The target is alcohol dehydrogenase from Bactrocera latifrons.

Target sequence: MNINLIGLINTTLEAIPLMDKNKKGRGGVIVNIASVLGLEPAPPTAVYCASKFGVMGFSRSLGDPHYYEHTGIAVVTFCPGLTDTPLKNNIATKYTFDYSKEIGEKLNNSKTQKPEICGQHLAQVVELMDNGAIYISNQGTLTKVKPSVYWEPTY

Starting binder: MTEEFTFPVPDNVSPDRDVLLTMPDDDDGVNVALLFRAEDDRLRIRVFLSEDGDVDEYLPDDGDVTVEISDGVVRVRVERN

Predicted complex (target, then binder):
């Protein structure tokens, strides 16, 4: 499992008791930063993509209304698109196979957004405090999205 | 080692709630989360750092963590021996 995913999980779980209104906290909002690659697969970077899907699953599970009602903590997932950052400039280090480069050039040359715009969108998401919501920040636009539903538990 | 992380500054931290921002470190191996809490007309930041699955907590004034706020972002520098 990718250390980045485990690190996010463990830091979030360590912080929750500090935020829990039934303990020492005051309630609030957790924004887990994933990626658009947590919503759609990216063949050139399969391991990176798996990690971001893991963040999505963890964050959406914590975004259950029962947990919010109990703790006062809203949990929101924020998915940046390609942003002009050191990570984007090093995407080739995330290729799954040597031959992934043959299909990865389009991703590496894809259009980006400025980090400041992504930060402005993140600040808006914090203000909205919309428990369980998923947002995409891509190419200057902030969009609330609803993922596909393939199975609905009964009870 | 010296590591630097950048987060946007939340504009709406109030006395009756906290904000936690979490981000996987995309350079592998290190993960940072920032807990923002408004106290006494000041914004307090607690830093959670994860390496190898263990979590360490830092406050900006303990000497091993420095926090810089400018242009709508927070930069966290962690120095460890």
């Amino acid at each position: 499992m990718n250390i980045n995913l485990i690190g996010l999980i463990n830091t979030t779980l360590e912080a929750i008791p500090l935020m829990d209104k039934n303990k020492k906290g005051r309630g609030g909002v957790i924004v887990n930063i994933a990626s658009v690659l947590g919503l759609e697969p990216a063949p050139p970077t399969a391991v990176y993509c798996a990690s971001k899907f893991g963040v999505m699953g963890f964050s959406r599970s914590l975004g259950d209304p029962h947990y919010y009602e109990h703790t006062g903590i809203a949990v929101v997932t924020f998915c940046p698109g390609l942003t002009d950052t050191p990570l984007k400039n090093n995407i080739a280090t995330k290729y799954t196979f040597d031959y992934s480069k043959e299909i990865g050039e389009k991703l590496n040359n894809s259009k980006t957004q400025k980090p400041e715009i992504c930060g402005q969108h993140l600040a808006q998401v914090v203000e909205l405090m919309d428990n369980g919501a998923i947002y995409i920040s891509n190419q200057g636009t902030l969009t609330k999205v609803k993922p596909s539903v393939y199975w609905e538990p009964t009870y | 080692m010296t590591e630097e992380f950048t987060f946007p500054v939340p504009d709406n931290v109030s006395p009756d709630r906290d904000v936690l921002l979490t981000m996987p470190d995309d350079d592998d191996g290190v993960n940072v989360a920032l807990l923002f809490r408004a106290e006494d007309d000041r914004l307090r930041i607690r830093v959670f750092l994860s390496e190898d699955g263990d979590v360490d907590e830092y406050l900006p004034d303990d000497g091993d963590v420095t926090v810089e706020i400018s242009d709508g972002v927070v930069r966290v520098r962690v120095e460890r021996n």

All structures and binding effects here are a prediction model's best guesses, not measurements.

## Step 1: S14F, L21R, D28I

Binder Leu21 rests against target Val31 and Leu122, while binder Ser14 grazes target Arg26 and binder Asp28 has no stable partner. Relative to the starting design, this variant is predicted to bind worse.

Phe14 reaches target Val126 and Glu127, but Arg21 loses Val31, and binder Thr22 loses a backbone pairing with target Ile33. A charge in this greasy patch may unsettle the strand.

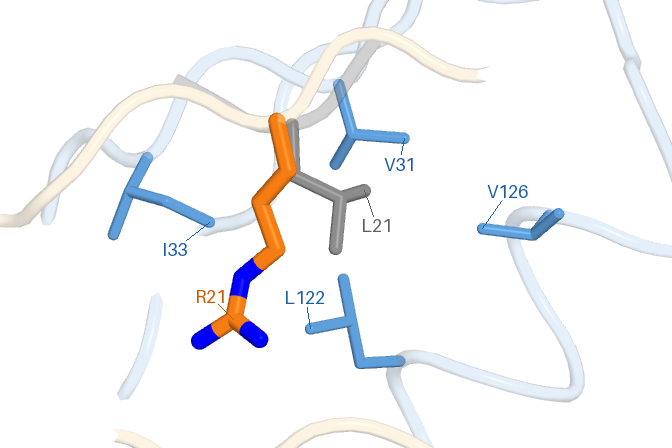
L21R near target Val31, Ile33, Leu122 and Val126, with the old side chain gray, the new one orange and target residues blue. Only one of the repeated predictions is pictured each time, with dashes for its possible hydrogen bonds; some don't hold up in repeat predictions, and the text doesn't count them.

## Step 2: N12D, M23Q, R37E

Binder Asn12 brushes target Val126 and Glu127, and Met23 leans on target Ile33. Arg37 hydrogen-bonds to the backbone of target Leu18 and sits beside the similarly charged target Arg26. The model suggests these changes leave recognition about the same, so the starting design stays.

Gln23 keeps Ile33, while Asp12 and Glu37 find no lasting partners. Relief from repulsion may offset the lost contacts.

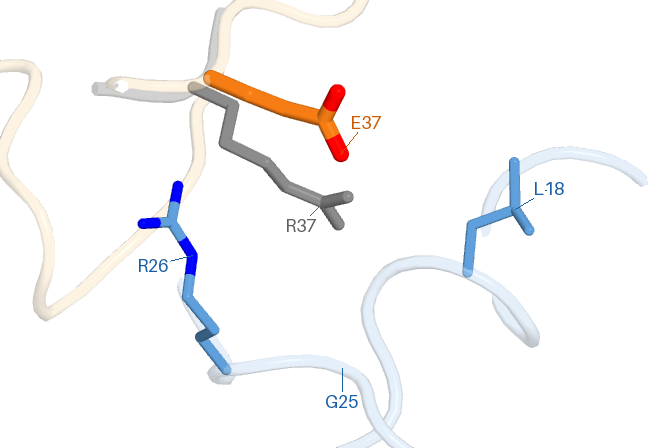
R37E with target Leu18, Gly25 and Arg26.

## Step 3: D18V

Asp18, in the binder's second strand, pairs its backbone with target Gly27 and Val29, touches Met19 and forms a salt bridge with Arg26. D18V is predicted to be highly unfavorable for binding.

The model cannot place this binder reliably, leaving no contacts to interpret. A branched, nonpolar side chain may fit poorly beside the target's Arg26 loop.

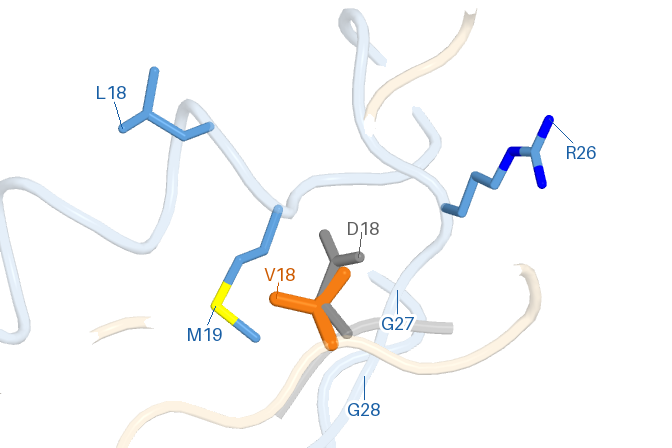
D18V with target Met19, Arg26 and Gly27.

## Step 4: S14A, P24A, R37K

Binder Pro24 lies against target Asn4 and Leu8, Ser14 skims Arg26, and Arg37 contacts Leu18 and Arg26. With the starting design as the baseline, predicted affinity holds level, and the changes are dropped.

Ala24 keeps both neighbors and adds a backbone hydrogen bond to target Lys52. Lys37 still bonds to Leu18, and Ala14 has no partner. These modest swaps seem to preserve the main interactions.

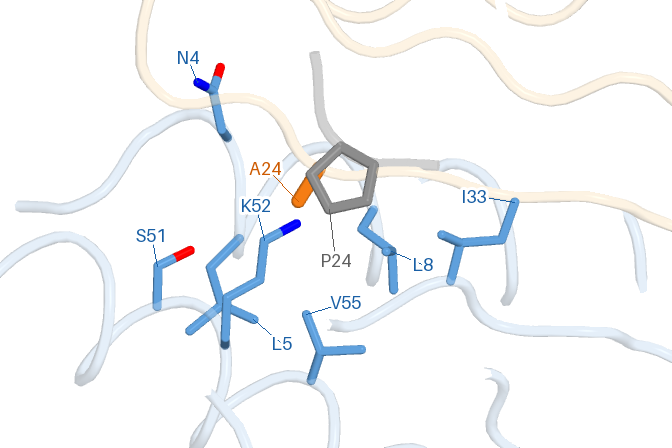
P24A with target Asn4, Leu8 and Lys52.

## Step 5: R17W, P24Q, F48W

Binder Arg17 makes a backbone hydrogen bond to target Arg26 and touches Met129. Pro24 meets target Asn4 and Leu8, and Phe48 covers Thr11, Glu14, Ala15 and Leu18 on a target helix. The modelled grip stays much as it was, so nothing carries forward.

Trp17 adds target Gly28 and Val126, and Gln24 hydrogen-bonds to Asn4, Ser51 and Lys52, while Trp48 loses Glu14. The extra contacts bring no evident net gain.

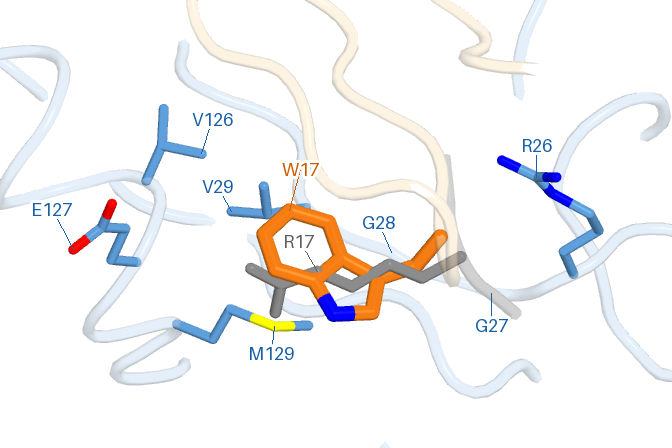
R17W with target Arg26, Gly28, Val126 and Met129.

## Step 6: R17E, L21F, F48M

These changes affect binder Arg17 near target Arg26 and Met129, Leu21 near Val31 and Leu122, and Phe48 on the target helix. The computed verdict is inconsequential, and the starting design remains.

Phe21 keeps both hydrophobic partners and adds target Val126. That may compensate for Glu17 losing the bond to Arg26 and Met48 only skimming the helix.

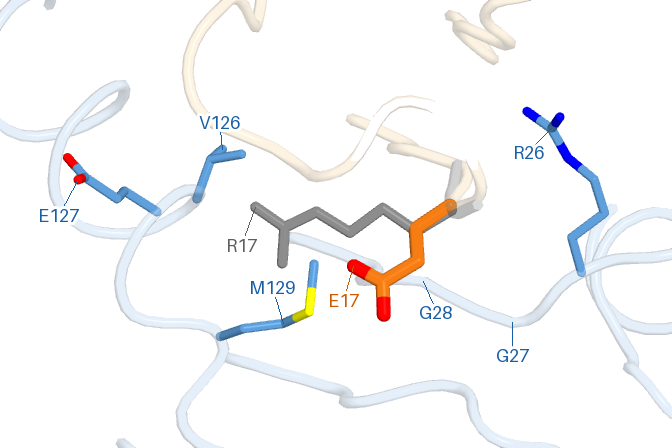
R17E with target Arg26, Gly28 and Met129.

## Step 7: D18E

This change lengthens binder Asp18, the salt-bridge partner of target Arg26, by one carbon. Relative to the starting design, D18E is expected to bind about the same, and it is not kept.

Glu18 preserves the backbone pairing and touches target Met19 and Arg26, while binder Glu39 takes over the salt bridge. That bridge apparently need not come from position 18.

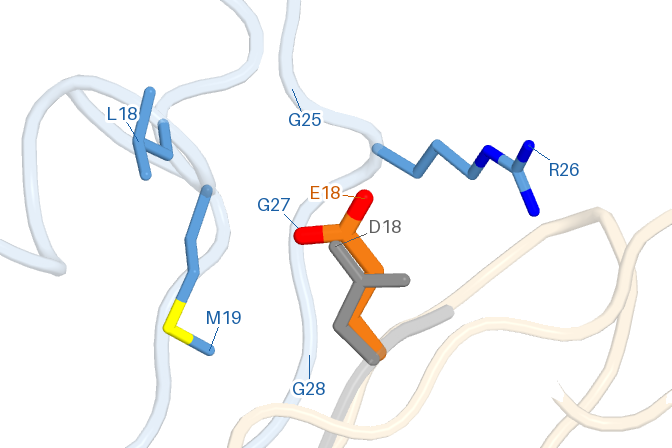
D18E with target Met19, Arg26 and Gly27.

## Step 8: P8I, L20A, G29S

Binder Pro8 touches target Leu122, and Gly29 grazes Ile3 and Asn4. Leu20 nestles among target Thr12, Ala15, Met19 and Ile30, its backbone paired with Val29 and Val31. The model suggests this combination hinders recognition.

Ala20 keeps the pairing but loses Thr12 and Ala15. Ile8 shifts to target Gly119, and Ser29 just brushes Ile3. Lost packing could be responsible, but no single change can be blamed.

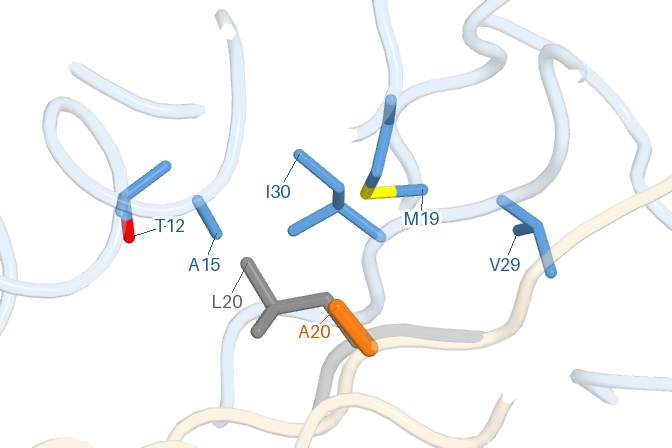
L20A with target Thr12, Ala15, Met19 and Ile30.

## Step 9: P15E, L20A, D28L

Binder Leu20, set between the target's helix and strand, is shortened again. Pro15 has a backbone hydrogen bond to target Arg26, and Asp28 has no regular partner. The trio is predicted to be favorable for binding and becomes the best design so far.

Glu15 keeps the backbone bond, binder Ser14 gains one to Arg26, and Leu28 makes no lasting contact. Ala20 again loses Thr12 and Ala15. The contacts don't clearly explain the gain, but alanine is evidently tolerable here.

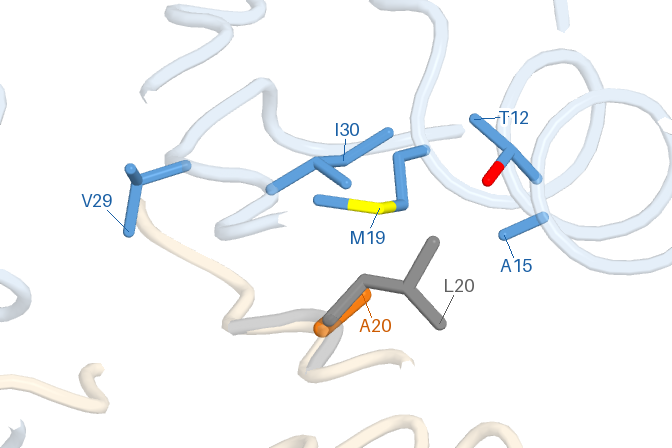
L20A with target Thr12, Ala15, Met19 and Ile30.

## Step 10: D18Q, N31Q, G53A

Binder Asp18 now lies against target Met19 and Arg26 without a salt bridge. Asn31 bonds to the backbone of target Ile3 and touches Gly7 and Leu8, and Gly53's backbone bonds to target Asn10. Against the best design so far, predicted affinity falls.

Gln18 adds hydrogen bonds to the target backbone, but Gln31 loses its own and Ala53 leaves Asn10. The loop may need glycine's flexibility, though the changes aren't separated.

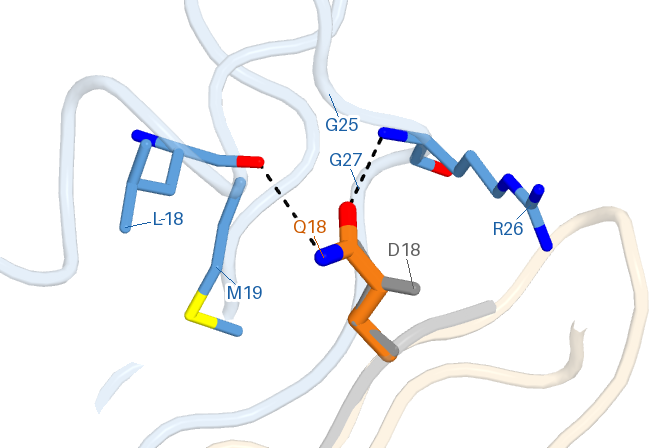
D18Q with target Leu18, Met19 and Arg26.

## Step 11: D18V

Valine now replaces binder Asp18, beside target Met19 and Arg26, in the best design so far. The predicted grip loosens sharply.

Once more, no reliable complex emerges. This aspartate had no salt bridge to lose, which points toward valine's shape or greasiness as the problem.

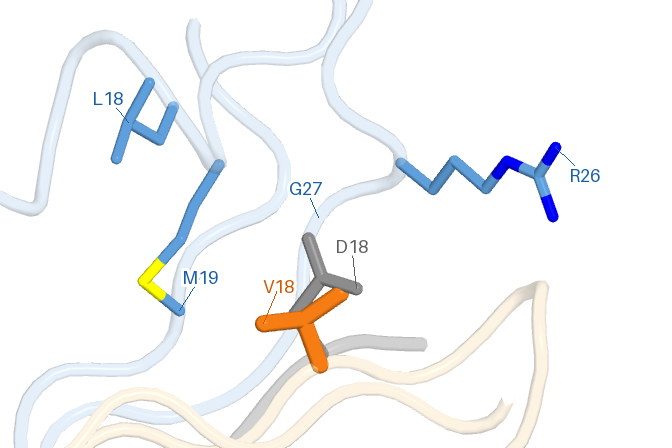
D18V with target Leu18, Met19, Arg26 and Gly27.

## Step 12: P8Y, T22L, D52M

Binder Thr22 pairs its backbone with target Val31 and Ile33 and hydrogen-bonds to Asn32. Pro8 touches target Leu122 and Ala123, and Asp52 grazes Ile3. The computed verdict is strongly detrimental.

Leu22 keeps the pairing and reaches target Leu8, Thr11 and Thr12, but loses the Asn32 bond. Tyr8 moves to target Pro115 and Gly119, and Met52 settles against Ile3. New hydrophobic contacts may not repay leaving Asn32 without its partner.

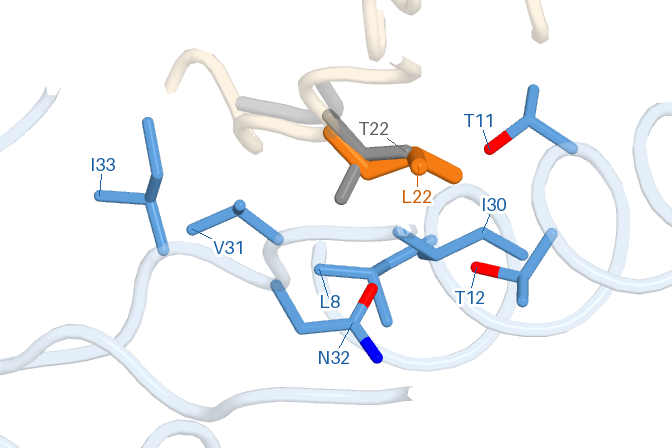
T22L with target Leu8, Thr11, Thr12 and Asn32.

## Step 13: E3Q, R17W, L49N

Binder Glu3 has no stable target contact, Arg17 touches target Met129, and Leu49 only skims Thr11. Relative to the best design so far, this variant is predicted to bind far worse.

Trp17 keeps Met129 and adds target Arg26 and Gly28, while Gln3 and Asn49 have no partners. The interface doesn't explain the drop. R17W was tolerated among other changes in step 5, so perhaps a polar residue at 49 weakens the binder's own fold.

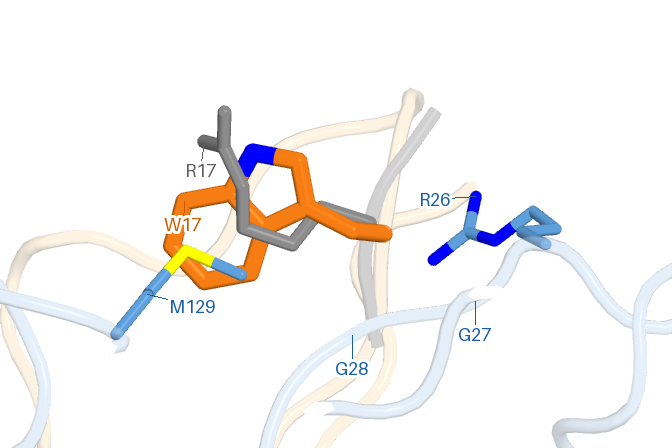
R17W with target Arg26, Gly28 and Met129.

## Step 14: N31T

Asn31, in the binder's third strand, bonds to the backbone of target Ile3 and lies against Gly7 and Leu8. The model suggests N31T enhances recognition, making this the best design so far.

Thr31 hydrogen-bonds to the backbone of target Leu8 and touches Gly7 and Thr11. Threonine favors strands, and its compact hydroxyl and methyl groups likely suit the close approach that Gly7 allows.

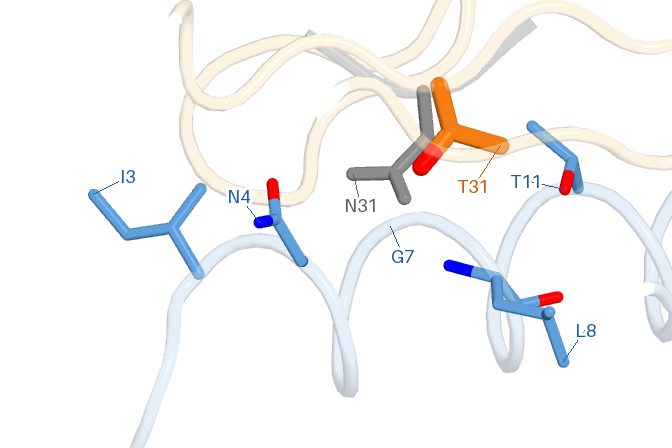
N31T with target Ile3, Gly7, Leu8 and Thr11.

## Step 15: P24A, A38M, R46E

Binder Pro24 touches target Leu8, Ala38's backbone bonds to Arg26, and Arg46 grazes Leu18. Together, these changes are predicted to be unfavorable for binding.

Ala24 trades Leu8 for target Asn4, while Met38 and Glu46 keep the old contacts. Binder Arg37 loses its bond to target Leu18, and Asp26 its bond to Tyr48. Those indirect losses may matter, but the cause is unclear.

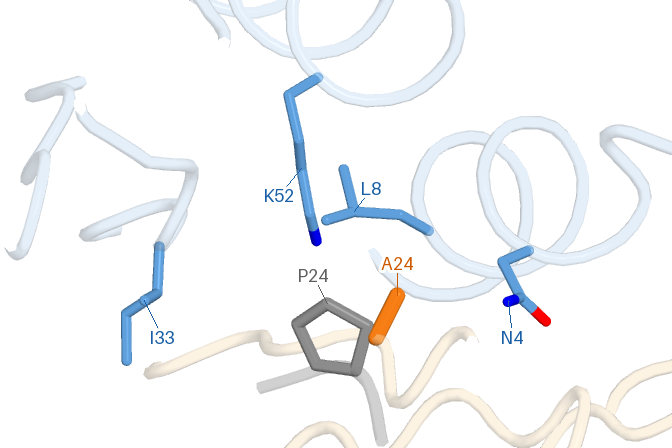
P24A with target Asn4, Leu8 and Ile33.

## Step 16: D18A, D26S, V55Y

Binder Asp26 bonds to target Asn4 and Tyr48, touches Lys94 and forms a salt bridge with Lys52. Val55 rests on target Asn10, Thr11 and Glu14, and Asp18 on Met19 and Arg26. With the best design so far as the baseline, modelled affinity drops.

Ser26 makes only a backbone bond to target Asn2, and Tyr55 leaves the helix. Ala18 keeps its backbone pairing but loses Arg26. Losses at all three sites plausibly add up.

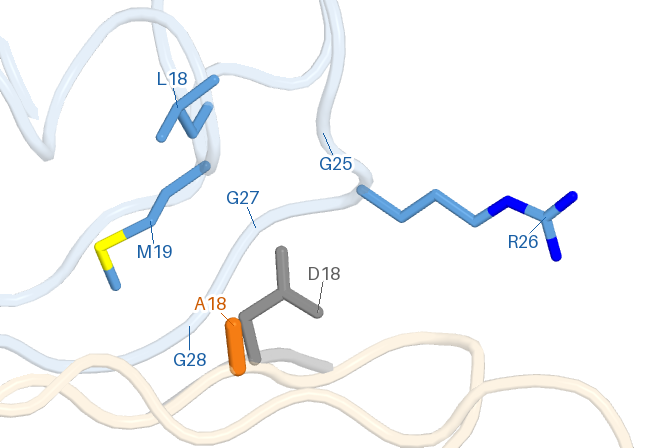
D18A with target Met19, Arg26 and Gly27.

## Step 17: N12D, D18N, R46F

Binder Asn12 bonds to the backbone of target Val126 and touches Glu127. Asp18 adjoins target Met19 and Arg26, and Arg46 brushes Leu18. The predicted grip becomes much looser.

Phe46 settles against Leu18, but Asn18 loses Arg26, and Asp12 loses its bond while staying near the negative Glu127. N12D may cost more than in step 2 because Asn12 now has a hydrogen bond to give up.

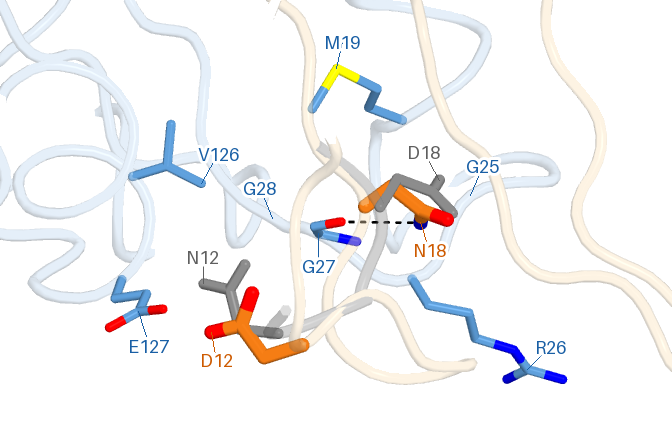
D18N and N12D with target Met19, Arg26, Val126 and Glu127.

## Step 18: A20V, A33G, E39D

Binder Ala20 touches target Met19 and Ile30, Ala33 meets Thr11, and Glu39 skims Arg26. The computed verdict is beneficial, and all three changes are kept.

Val20 regains target Ala15, Asp39 forms a salt bridge with Arg26, and Gly33 only grazes Thr11. Fuller packing and charge pairing are plausible reasons, though neither is isolated.

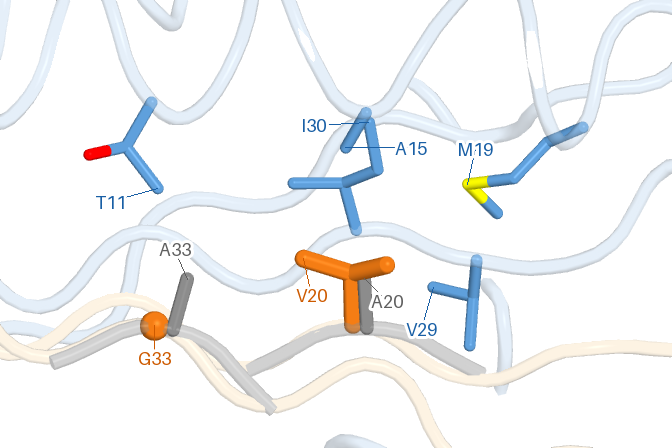
A20V and A33G with target Thr11, Ala15, Met19 and Ile30.

## What this target wants

The best design overall comes from step 18 and carries P15E, L20V, D28L, N31T, A33G and E39D. It is predicted to bind far better than the start, with a confidently modelled interface.

Final binder: MTEEFTFPVPDNVSEDRDVVLTMPDDDLGVTVGLLFRADDDRLRIRVFLSEDGDVDEYLPDDGDVTVEISDGVVRVRVERN

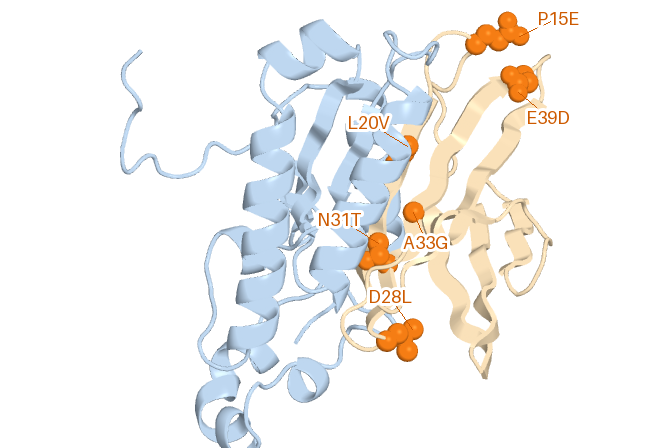
The final complex, with the target pale blue, the binder pale orange and side chains that differ from the start as orange spheres.

The predictions favor a binder strand whose residues 18, 20 and 22 pair with the target backbone from Gly27 to Ile33. Along it, they favor aspartate or glutamate at 18, a modest hydrophobic side chain such as valine at 20, a nonpolar one at 21, and threonine at 22 to bond with target Asn32.

Against the target's first helix, binder Thr31 is the only individually supported gain, with Phe48, Gly53 and Val55 adding contacts. Around the edges, the favored design places Asp26 by target Lys52, Asp39 by target Arg26 and Asn12 by target Val126.

The clearest thing to avoid is valine at binder position 18. Arginine at 21, leucine at 22, asparagine at 49 and replacements for Pro8 are also suspect, though each appears only alongside other changes. Extra contacts alone do not reliably improve predicted binding.